Scientist: How does this starting nanobody sit on its target, a bacterial MucR family transcriptional regulator?

Target: MSESSQEDKNREELLGLTSEIVAAHVSNNTVAVGDLPDLIERVYRTLASVGSEQESRSDRPVPAVPAKQSVTPDYIICLEDGKKLKMLKRHLKTAYNLTPEEYRERWGLPPDYPMVSPNYAKQRSKLAKEIGLGTRSRRGGE

Nanobody: QVQLVESGGGLVQAGGSLRLSCAASGSVDEDDIWGWYRQAPGKQRELVAAIFDDGSTGYADSVKGRFTLSRDNAKNTVYLQMNSLKPEDTAVYYCNVFVNEDYWGQGTQVTVSS

The predicted pose of the binder on its target:
């Protein structure tokens, strides 16, 4: 059942305000009974969007930025929180306990969506070639 | 911005050892890639050792087994321990860190006498 007292309190307040607005409107305007549910929903939704952002539940994932804009040459923007990072995998593990696969699935990302910014990946590759390493120039599948 | 200060260079006999230090001021973190380069007179600058964003290290074949790169994250400092030095190791040694672009120190002279 309901777990968050803050969420319940906010919802109850919005319902009260919605009722006041709708009641005032219908007192002065003709609204068919069949139209009333839609009117109530629209007023409620509008109030929720004008006030503070309401988290409806825990995993309601609106990305911090559009996924198409999340990868830049120098950093990747984490869709969970908007943080600019050079290594996304470590952040996902420490902050959210998410694997790269879970993160990609959660956000609908392609399987080749990068976990390291492109310029860092290029720099590692460049250095590996430059010194002829015993370490690999790439991680896992390419 | 990042500023790098190298130290530890000098004159040493062949077979000797030196430890170079490079301390960073400014915004670096443990994910940044560090390198030591060297440039002998009349030659191109070459990468000698690197420590990568995952903490792994790599060395040029000419120094492998003799040089060891380490990092002290608490001090934002990397060290290059150079053992069994040879006259061919004589060069100006440059510290480098890649944050979003390369930053360079001013270099420290290492001279290995025969």
């Amino acid at each position: 059942m309901s777990e968050s007292s803050q969420e319940d309190k906010n919802r109850e307040e919005l319902l009260g305000l919605t009722s006041e607005i709708v009641a005032a409107h219908v007192s002065n305007n003709t609204v068919a009974v069949g139209d009333l549910p839609d009117l109530i929903e629209r007023v409620y939704r509008t109030l929720a969007s004008v006030g503070s952002e309401q988290e409806s539940r825990s995993d309601r994932p609106v990305p911090a930025v559009p996924a198409k804009q999340s990868v830049t040459p120098d950093y990747i923007i984490c869709l969970e929180d908007g943080k600019k990072l050079k290594m996304l995998k470590r952040h996902l593990k420490t902050a959210y306990n998410l694997t790269p696969e879970e993160y990609r699935e959660r956000w609908g990302l392609p399987p080749d969506y990068p976990m390291v910014s492109p310029n860092y990946a290029k720099q590692r590759s460049k250095l590996a070639k430059e010194i002829g390493l015993g370490t690999r120039s790439r991680r896992g599948g390419e | 911005q990042v500023q790098l200060v190298e130290s530890g260079g000098g004159l040493v006999q062949a077979g000797g050892s030196l430890r170079l230090s490079c301390a960073a001021s400014g915004s670096v973190d443990e994910d940044d890639i560090w390198g030591w380069y060297r440039q002998a007179p009349g030659k191109q600058r070459e990468l000698v050792a690197a420590i990568f964003d995952d903490g792994s290290t790599g060395y040029a074949d000419s120094v492998k087994g003799r040089f060891t790169l380490s990092r002290d994250n608490a001090k934002n400092t990397v060290y290059l321990q150079m053992n069994s030095l040879k006259p061919e190791d004589t060069a100006v040694y440059y510290c480098n860190v890649f944050v979003n672009e390369d930053y360079w120190g001013q270099g420290t002279q290492v001279t290995v006498s025969s």

Colleague: It has no reliably placed binding mode. All structures and outcomes here are computed predictions, not assay measurements. Numbering runs sequentially along each chain, without an antibody scheme.

Scientist: Does G58F + F98V, in CDR2 and CDR3, make it bind better?

Colleague: No, it is predicted to bind worse. One aromatic ring is added and another removed, but neither design docks clearly enough to show which matters.

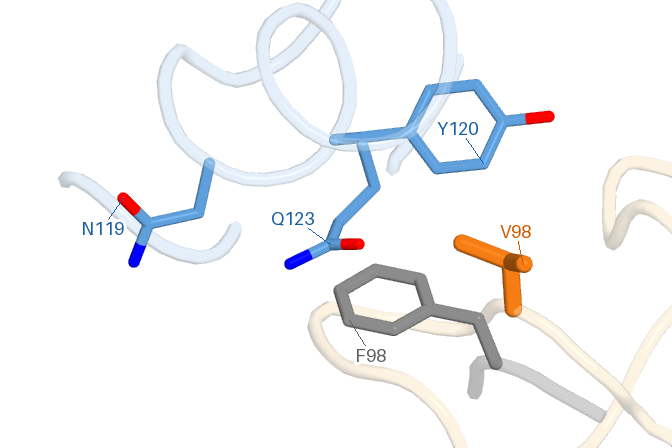
F98V near target Asn119, Tyr120 and Gln123, with the old side chain gray, the new one orange and target residues blue. These views use one predicted model apiece and draw its polar contacts as dashes; the discussion ignores those that don't recur across predictions.

Scientist: What happens to affinity with F52L + F98Y?

Colleague: Predicted affinity falls. Binder position 52 in CDR2 loses its ring and 98 gains a hydroxyl, with no dependable contacts to explain the drop.

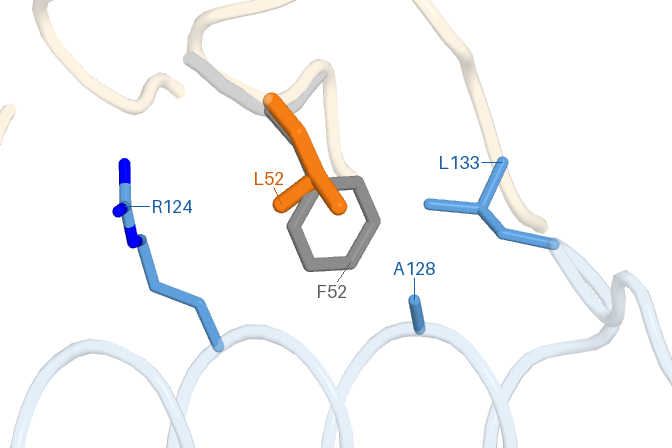
F52L near target Arg124, Ala128 and Leu133, with the old binder overlaid on the new pose.

Scientist: Would ordering G58F alone give me a better binder?

Colleague: No, a worse one in the prediction. Phenylalanine's bulk may suit this spot poorly, though the placement remains uncertain.

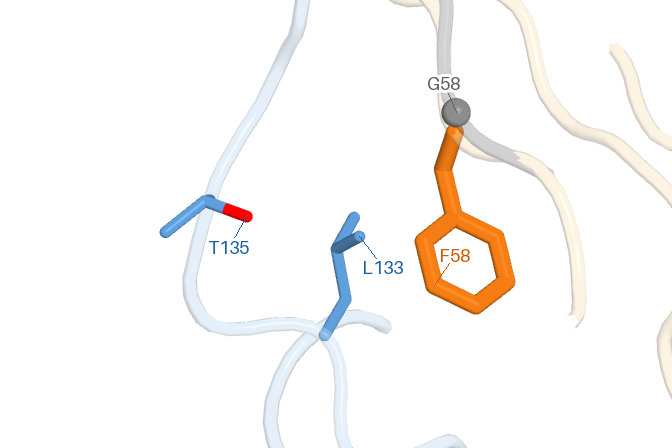
G58F near target Leu133 and Thr135, with the old binder overlaid on the new pose.

Scientist: Is F98K + D102N likely to strengthen binding?

Colleague: No, it is predicted to be neutral. CDR3 becomes more positive, but no settled interface appears.

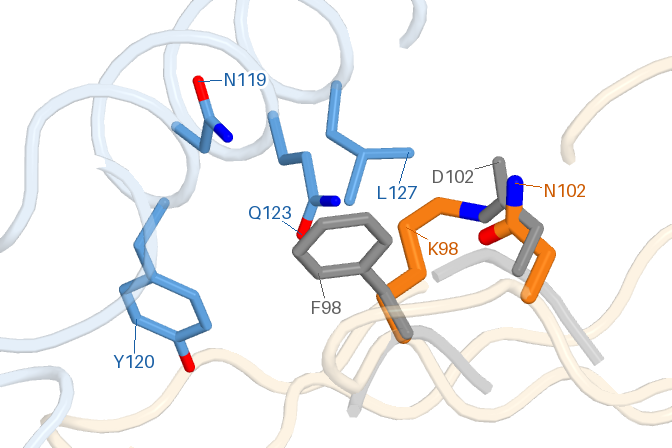
F98K + D102N near target Asn119, Tyr120, Gln123 and Leu127.

Scientist: Which binds more tightly, D53L + D102Y or the parent, our best design so far?

Colleague: Neither; they look equivalent in the model. Contacts do emerge: binder Leu53 in CDR2 rests against target Val116 and Tyr120, while binder Tyr102 packs and hydrogen-bonds with target Gln123. Still, the parent stays.

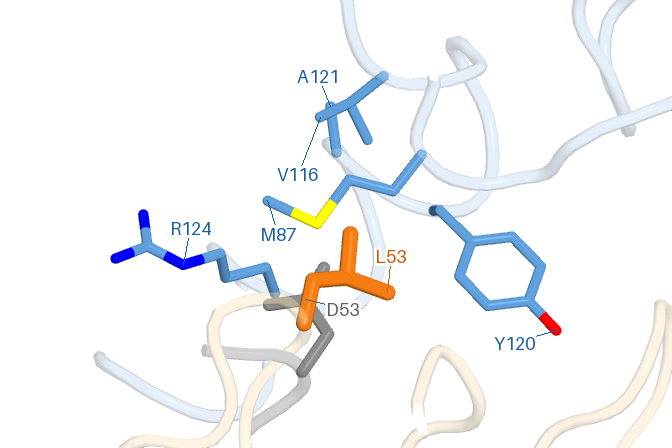
D53L near target Met87, Val116, Tyr120 and Arg124.

Scientist: Does D29W + G58D improve binding?

Colleague: No, predicted binding stays about the same. CDR1 trades an acid for a large ring and CDR2 gains an acid, with the docking still unresolved.

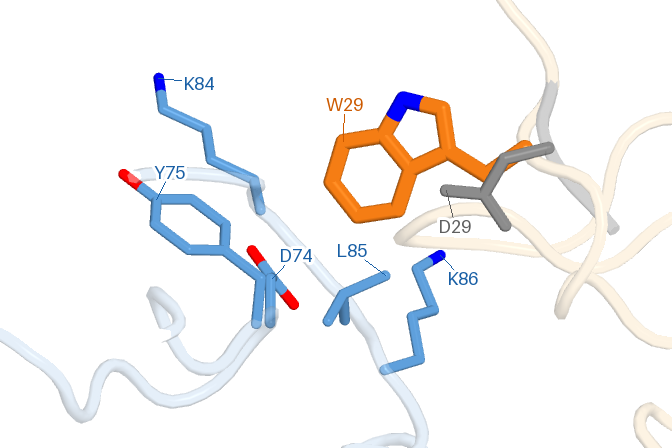
D29W near target Asp74, Tyr75 and Lys86, with the old binder overlaid on the new pose.

Scientist: What does D29W + F52I do to affinity?

Colleague: Computed affinity falls. D29W also appears in the neutral pair, so suspicion leans toward losing binder Phe52, without contacts to confirm it.

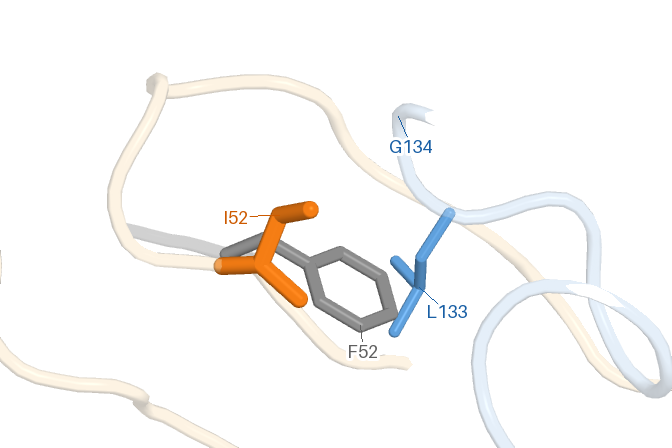
F52I near target Leu133 and Gly134, with the old binder overlaid on the new pose.

Scientist: Would F52D + D53K be a better binder to order?

Colleague: No, it is expected to be worse. CDR2 swaps a ring for an acid and reverses the neighboring charge, but no reliable pose shows why that hurts.

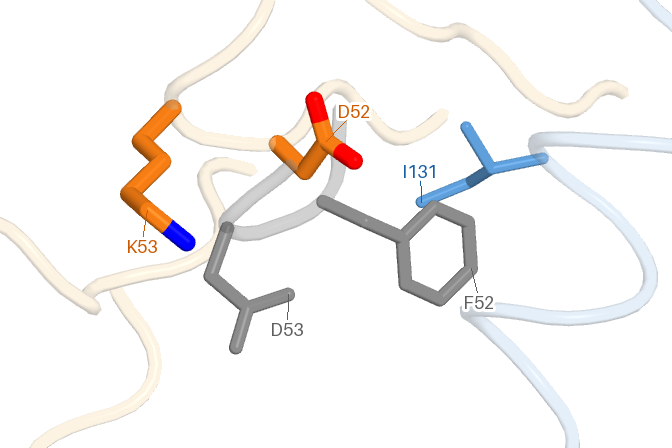
F52D + D53K near target Ile131, with the old binder overlaid on the new pose.

Scientist: Is D53L + D102G likely to help?

Colleague: No, it probably weakens binding, by the prediction. The placement seen with D53L + D102Y is absent, suggesting that alongside Leu53, binder position 102 does better with tyrosine than with no side chain.

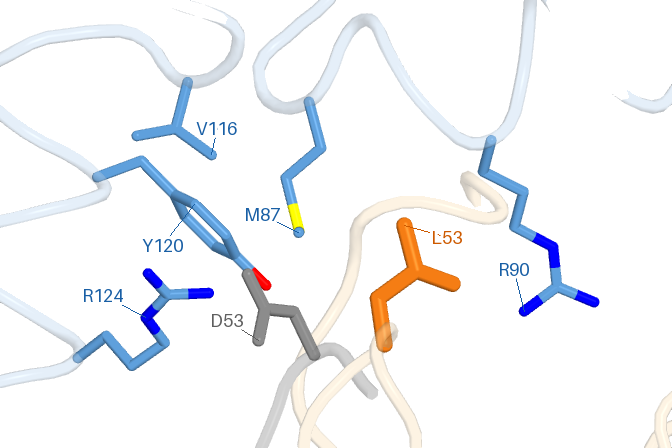
D53L near target Met87, Val116, Tyr120 and Arg124.

Scientist: Compare I33M, in CDR1, with the parent. Which binds more tightly?

Colleague: The I33M variant, as modelled, and it becomes the parent. The nanobody now has a defined position, with Met33 lying against the target's helical Tyr120, Gln123, Arg124 and Leu127. Unbranched, flexible methionine plausibly fits that surface better than isoleucine.

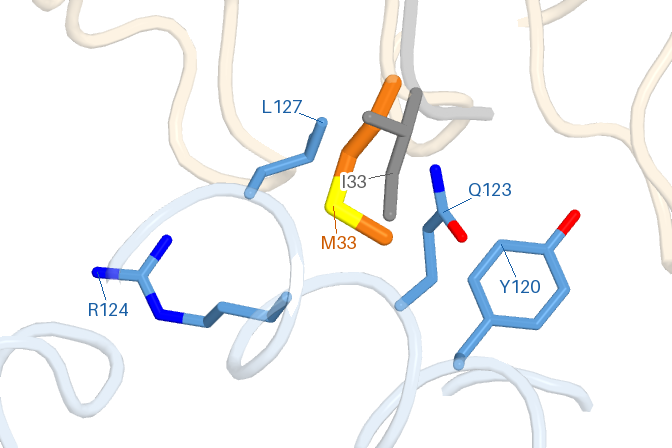
I33M near target Tyr120, Gln123, Arg124 and Leu127.

Scientist: Does D31S + N100D make it bind better?

Colleague: No, it is predicted to bind far worse. In the parent, CDR1's Asp31 touches target Met87 and forms a salt bridge with Arg90, while CDR3's Asn100 makes a backbone hydrogen bond with target Tyr120. The variant loses its defined placement, and either mutation could be responsible.

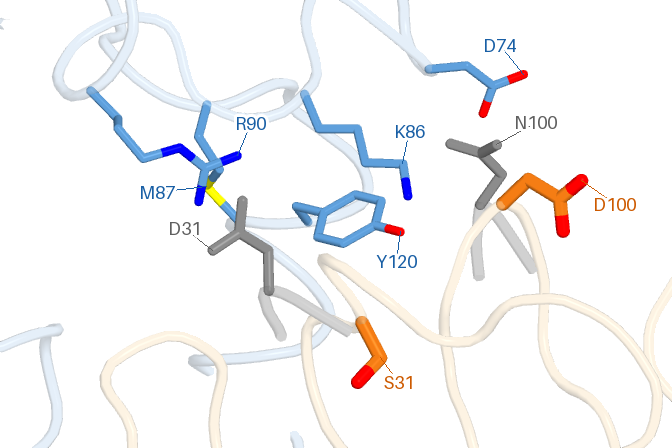
D31S + N100D overlaid on the parent's pose, near target Asp74, Met87, Arg90 and Tyr120.

Scientist: What happens to affinity with M33A + F52I?

Colleague: Predicted affinity falls sharply, and the docking becomes uncertain. The parent's Phe52 covers target Arg124, Leu127, Ala128 and Leu133, adjoining the patch under Met33. Shrinking both binder residues probably strips away central hydrophobic packing.

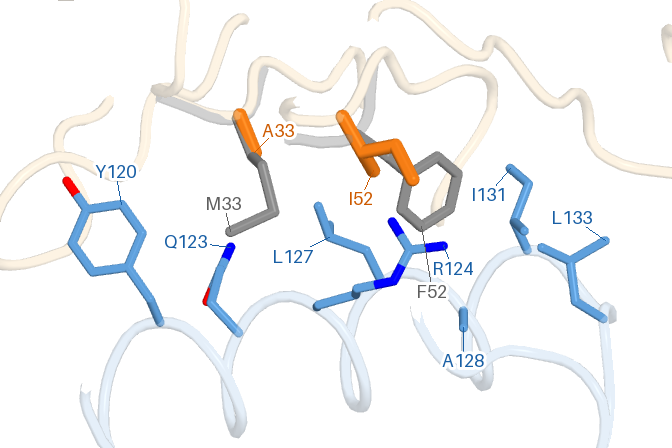
M33A + F52I overlaid on the parent's pose, near target Tyr120, Arg124, Leu127 and Ala128.

Scientist: Would ordering D32E + D53W get me a better binder?

Colleague: No, a much worse one by prediction, with no stable placement. Binder Asp32 in CDR1 pairs with target Lys86 and hydrogen-bonds to Tyr120; binder Asp53 touches target Met87 and pairs with Arg124. Glutamate may be too long, tryptophan too bulky, or both.

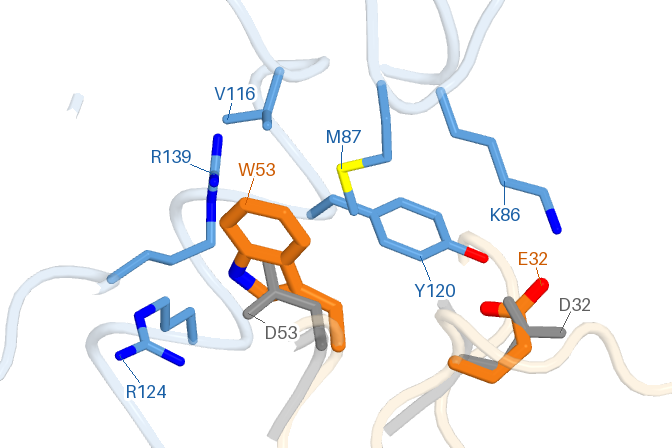
D32E + D53W overlaid on the parent's pose, near target Lys86, Met87, Tyr120 and Arg124.

Scientist: Is D53M + T57I, both in CDR2, likely to strengthen binding?

Colleague: Yes, the prediction favors it, and both mutations carry forward. Binder position 53 gives up its salt bridge with target Arg124 and spreads across Lys86, Met87, Val116 and Tyr120, while binder Asp31 leaves Met87. Methionine may suit this largely nonpolar patch. Position 57 makes no consistent contact before or after, though an indirect contribution remains possible.

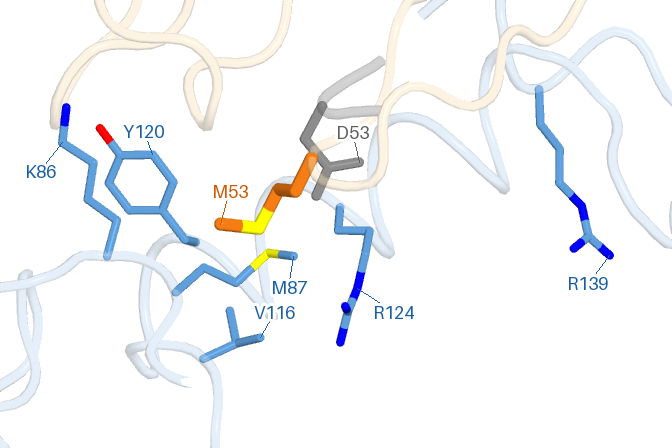
D53M near target Lys86, Met87, Val116, Tyr120 and Arg124.

Scientist: Which binds more tightly, D32E + F52G or the parent?

Colleague: The parent, by a wide predicted margin. The variant no longer docks convincingly. Glycine removes the ring lying on target Arg124, Leu127, Ala128 and Leu133, and glutamate may disturb the bonds to Lys86 and Tyr120. Their effects cannot be separated.

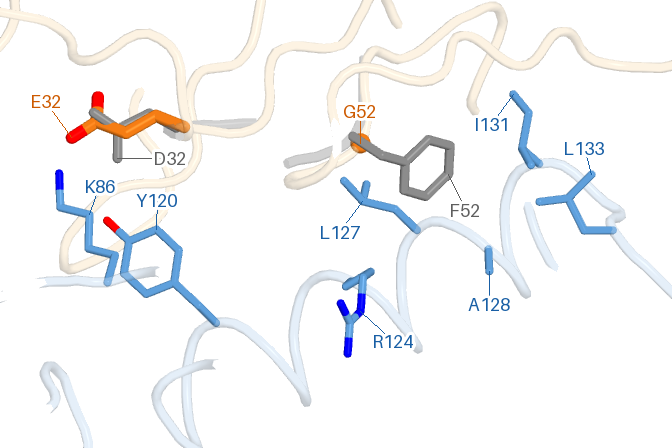
D32E + F52G overlaid on the parent's pose, near target Lys86, Tyr120, Leu127 and Ala128.

Scientist: Does D31Q + G58L improve binding?

Colleague: Yes, predicted binding goes up, making this the parent. Binder Asp31 touched target Lys86 and paired with Arg90; Gln31 instead packs against Lys86 and Met87 and hydrogen-bonds to their backbone, something its amide is well suited to. Binder Leu58 packs against target Ile131, which glycine only grazed.

Elsewhere, the binder's framework residues Tyr37 and Asp61 reach target Glu130 and Thr135, respectively, and binder Met53 shifts from Lys86 to Arg124. Either mutation may drive the gain.

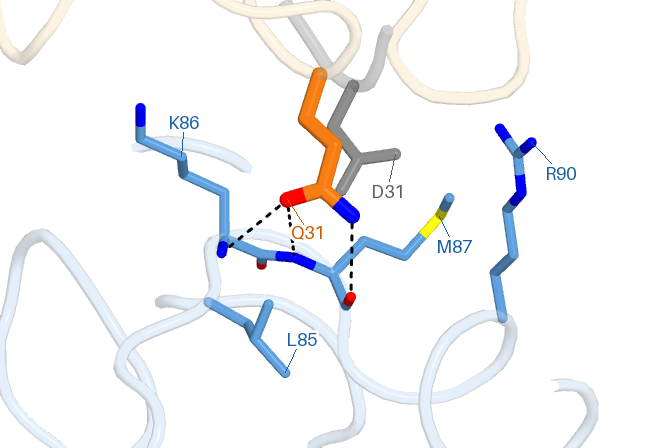
D31Q near target Leu85, Lys86, Met87 and Arg90.

Scientist: What happens to affinity with Q31G + D32F?

Colleague: Computed affinity drops steeply. Binder Gly31 loses the backbone hydrogen bonds and only brushes the target, while Phe32 holds no lasting contact where aspartate engaged Lys86 and Tyr120. Binder Asp29 also loses its salt bridge with target Lys86, and Tyr37 and Leu47 stop packing on target Glu130. New contacts with target Arg90 and Arg124 apparently cannot compensate.

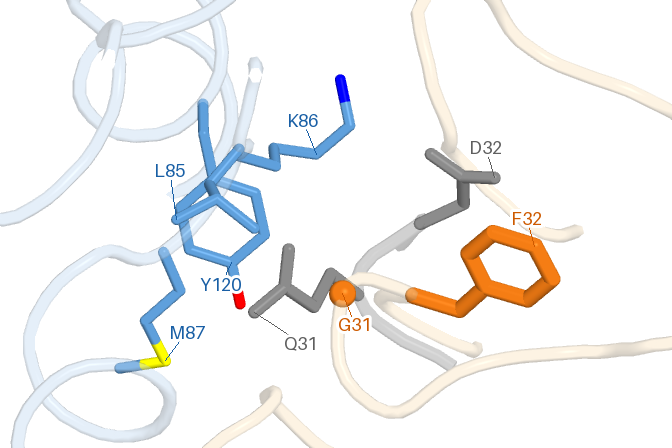
Q31G + D32F near target Leu85, Lys86, Met87 and Tyr120.

Scientist: Would ordering Q31W + D32I give me a better binder?

Colleague: No, a far worse one is predicted. Binder Trp31 finds no regular partner, and Ile32 touches target Lys86, Asn119 and Tyr120 but cannot make aspartate's polar bonds. The nanobody shifts: its Asp29 loses target Lys86, and its Met33 leaves Tyr120 and Gln123. Binder Asp54 gains bonds to target Tyr120 and Arg124, but these seem not to replace the lost CDR1 contacts.

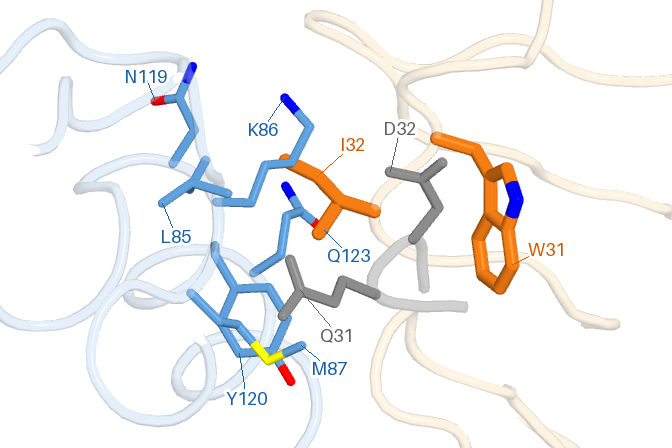
Q31W + D32I near target Lys86, Met87, Asn119 and Tyr120.

Scientist: Which design comes out best overall?

Colleague: The one carrying D31Q + I33M + D53M + T57I + G58L. It is predicted to bind far better than the start, with moderate confidence in its interface.

Final nanobody: QVQLVESGGGLVQAGGSLRLSCAASGSVDEQDMWGWYRQAPGKQRELVAAIFMDGSILYADSVKGRFTLSRDNAKNTVYLQMNSLKPEDTAVYYCNVFVNEDYWGQGTQVTVSS

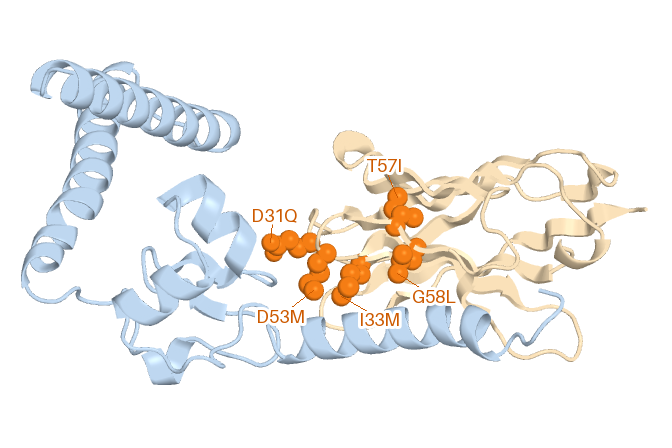
The final complex, with the target pale blue, the binder pale orange and side chains differing from the start as orange spheres.

Scientist: So what does this target want from a binder?

Colleague: The predictions favor hydrophobic cover along the target's helical surface from Tyr120 to Ile131. On the binder, that means flexible Met33, aromatic Phe52 and Phe98, and aliphatic Leu47 and Leu58, with Met53 extending to target Met87 and Val116.

They also favor polar partners around that core. Binder Asp29 and Asp32 pair with target Lys86, and Gln31 bonds to that loop's backbone. Binder Asn100 hydrogen-bonds to target Tyr120, Tyr37 hydrogen-bonds to Glu130, and Asp102 pairs with Lys126.

On the binder, avoid phenylalanine at 58, and be wary of shrinking Met33 or replacing Phe52 or Asp32. Every variant making those last changes is predicted to bind worse, though each also carries a second mutation.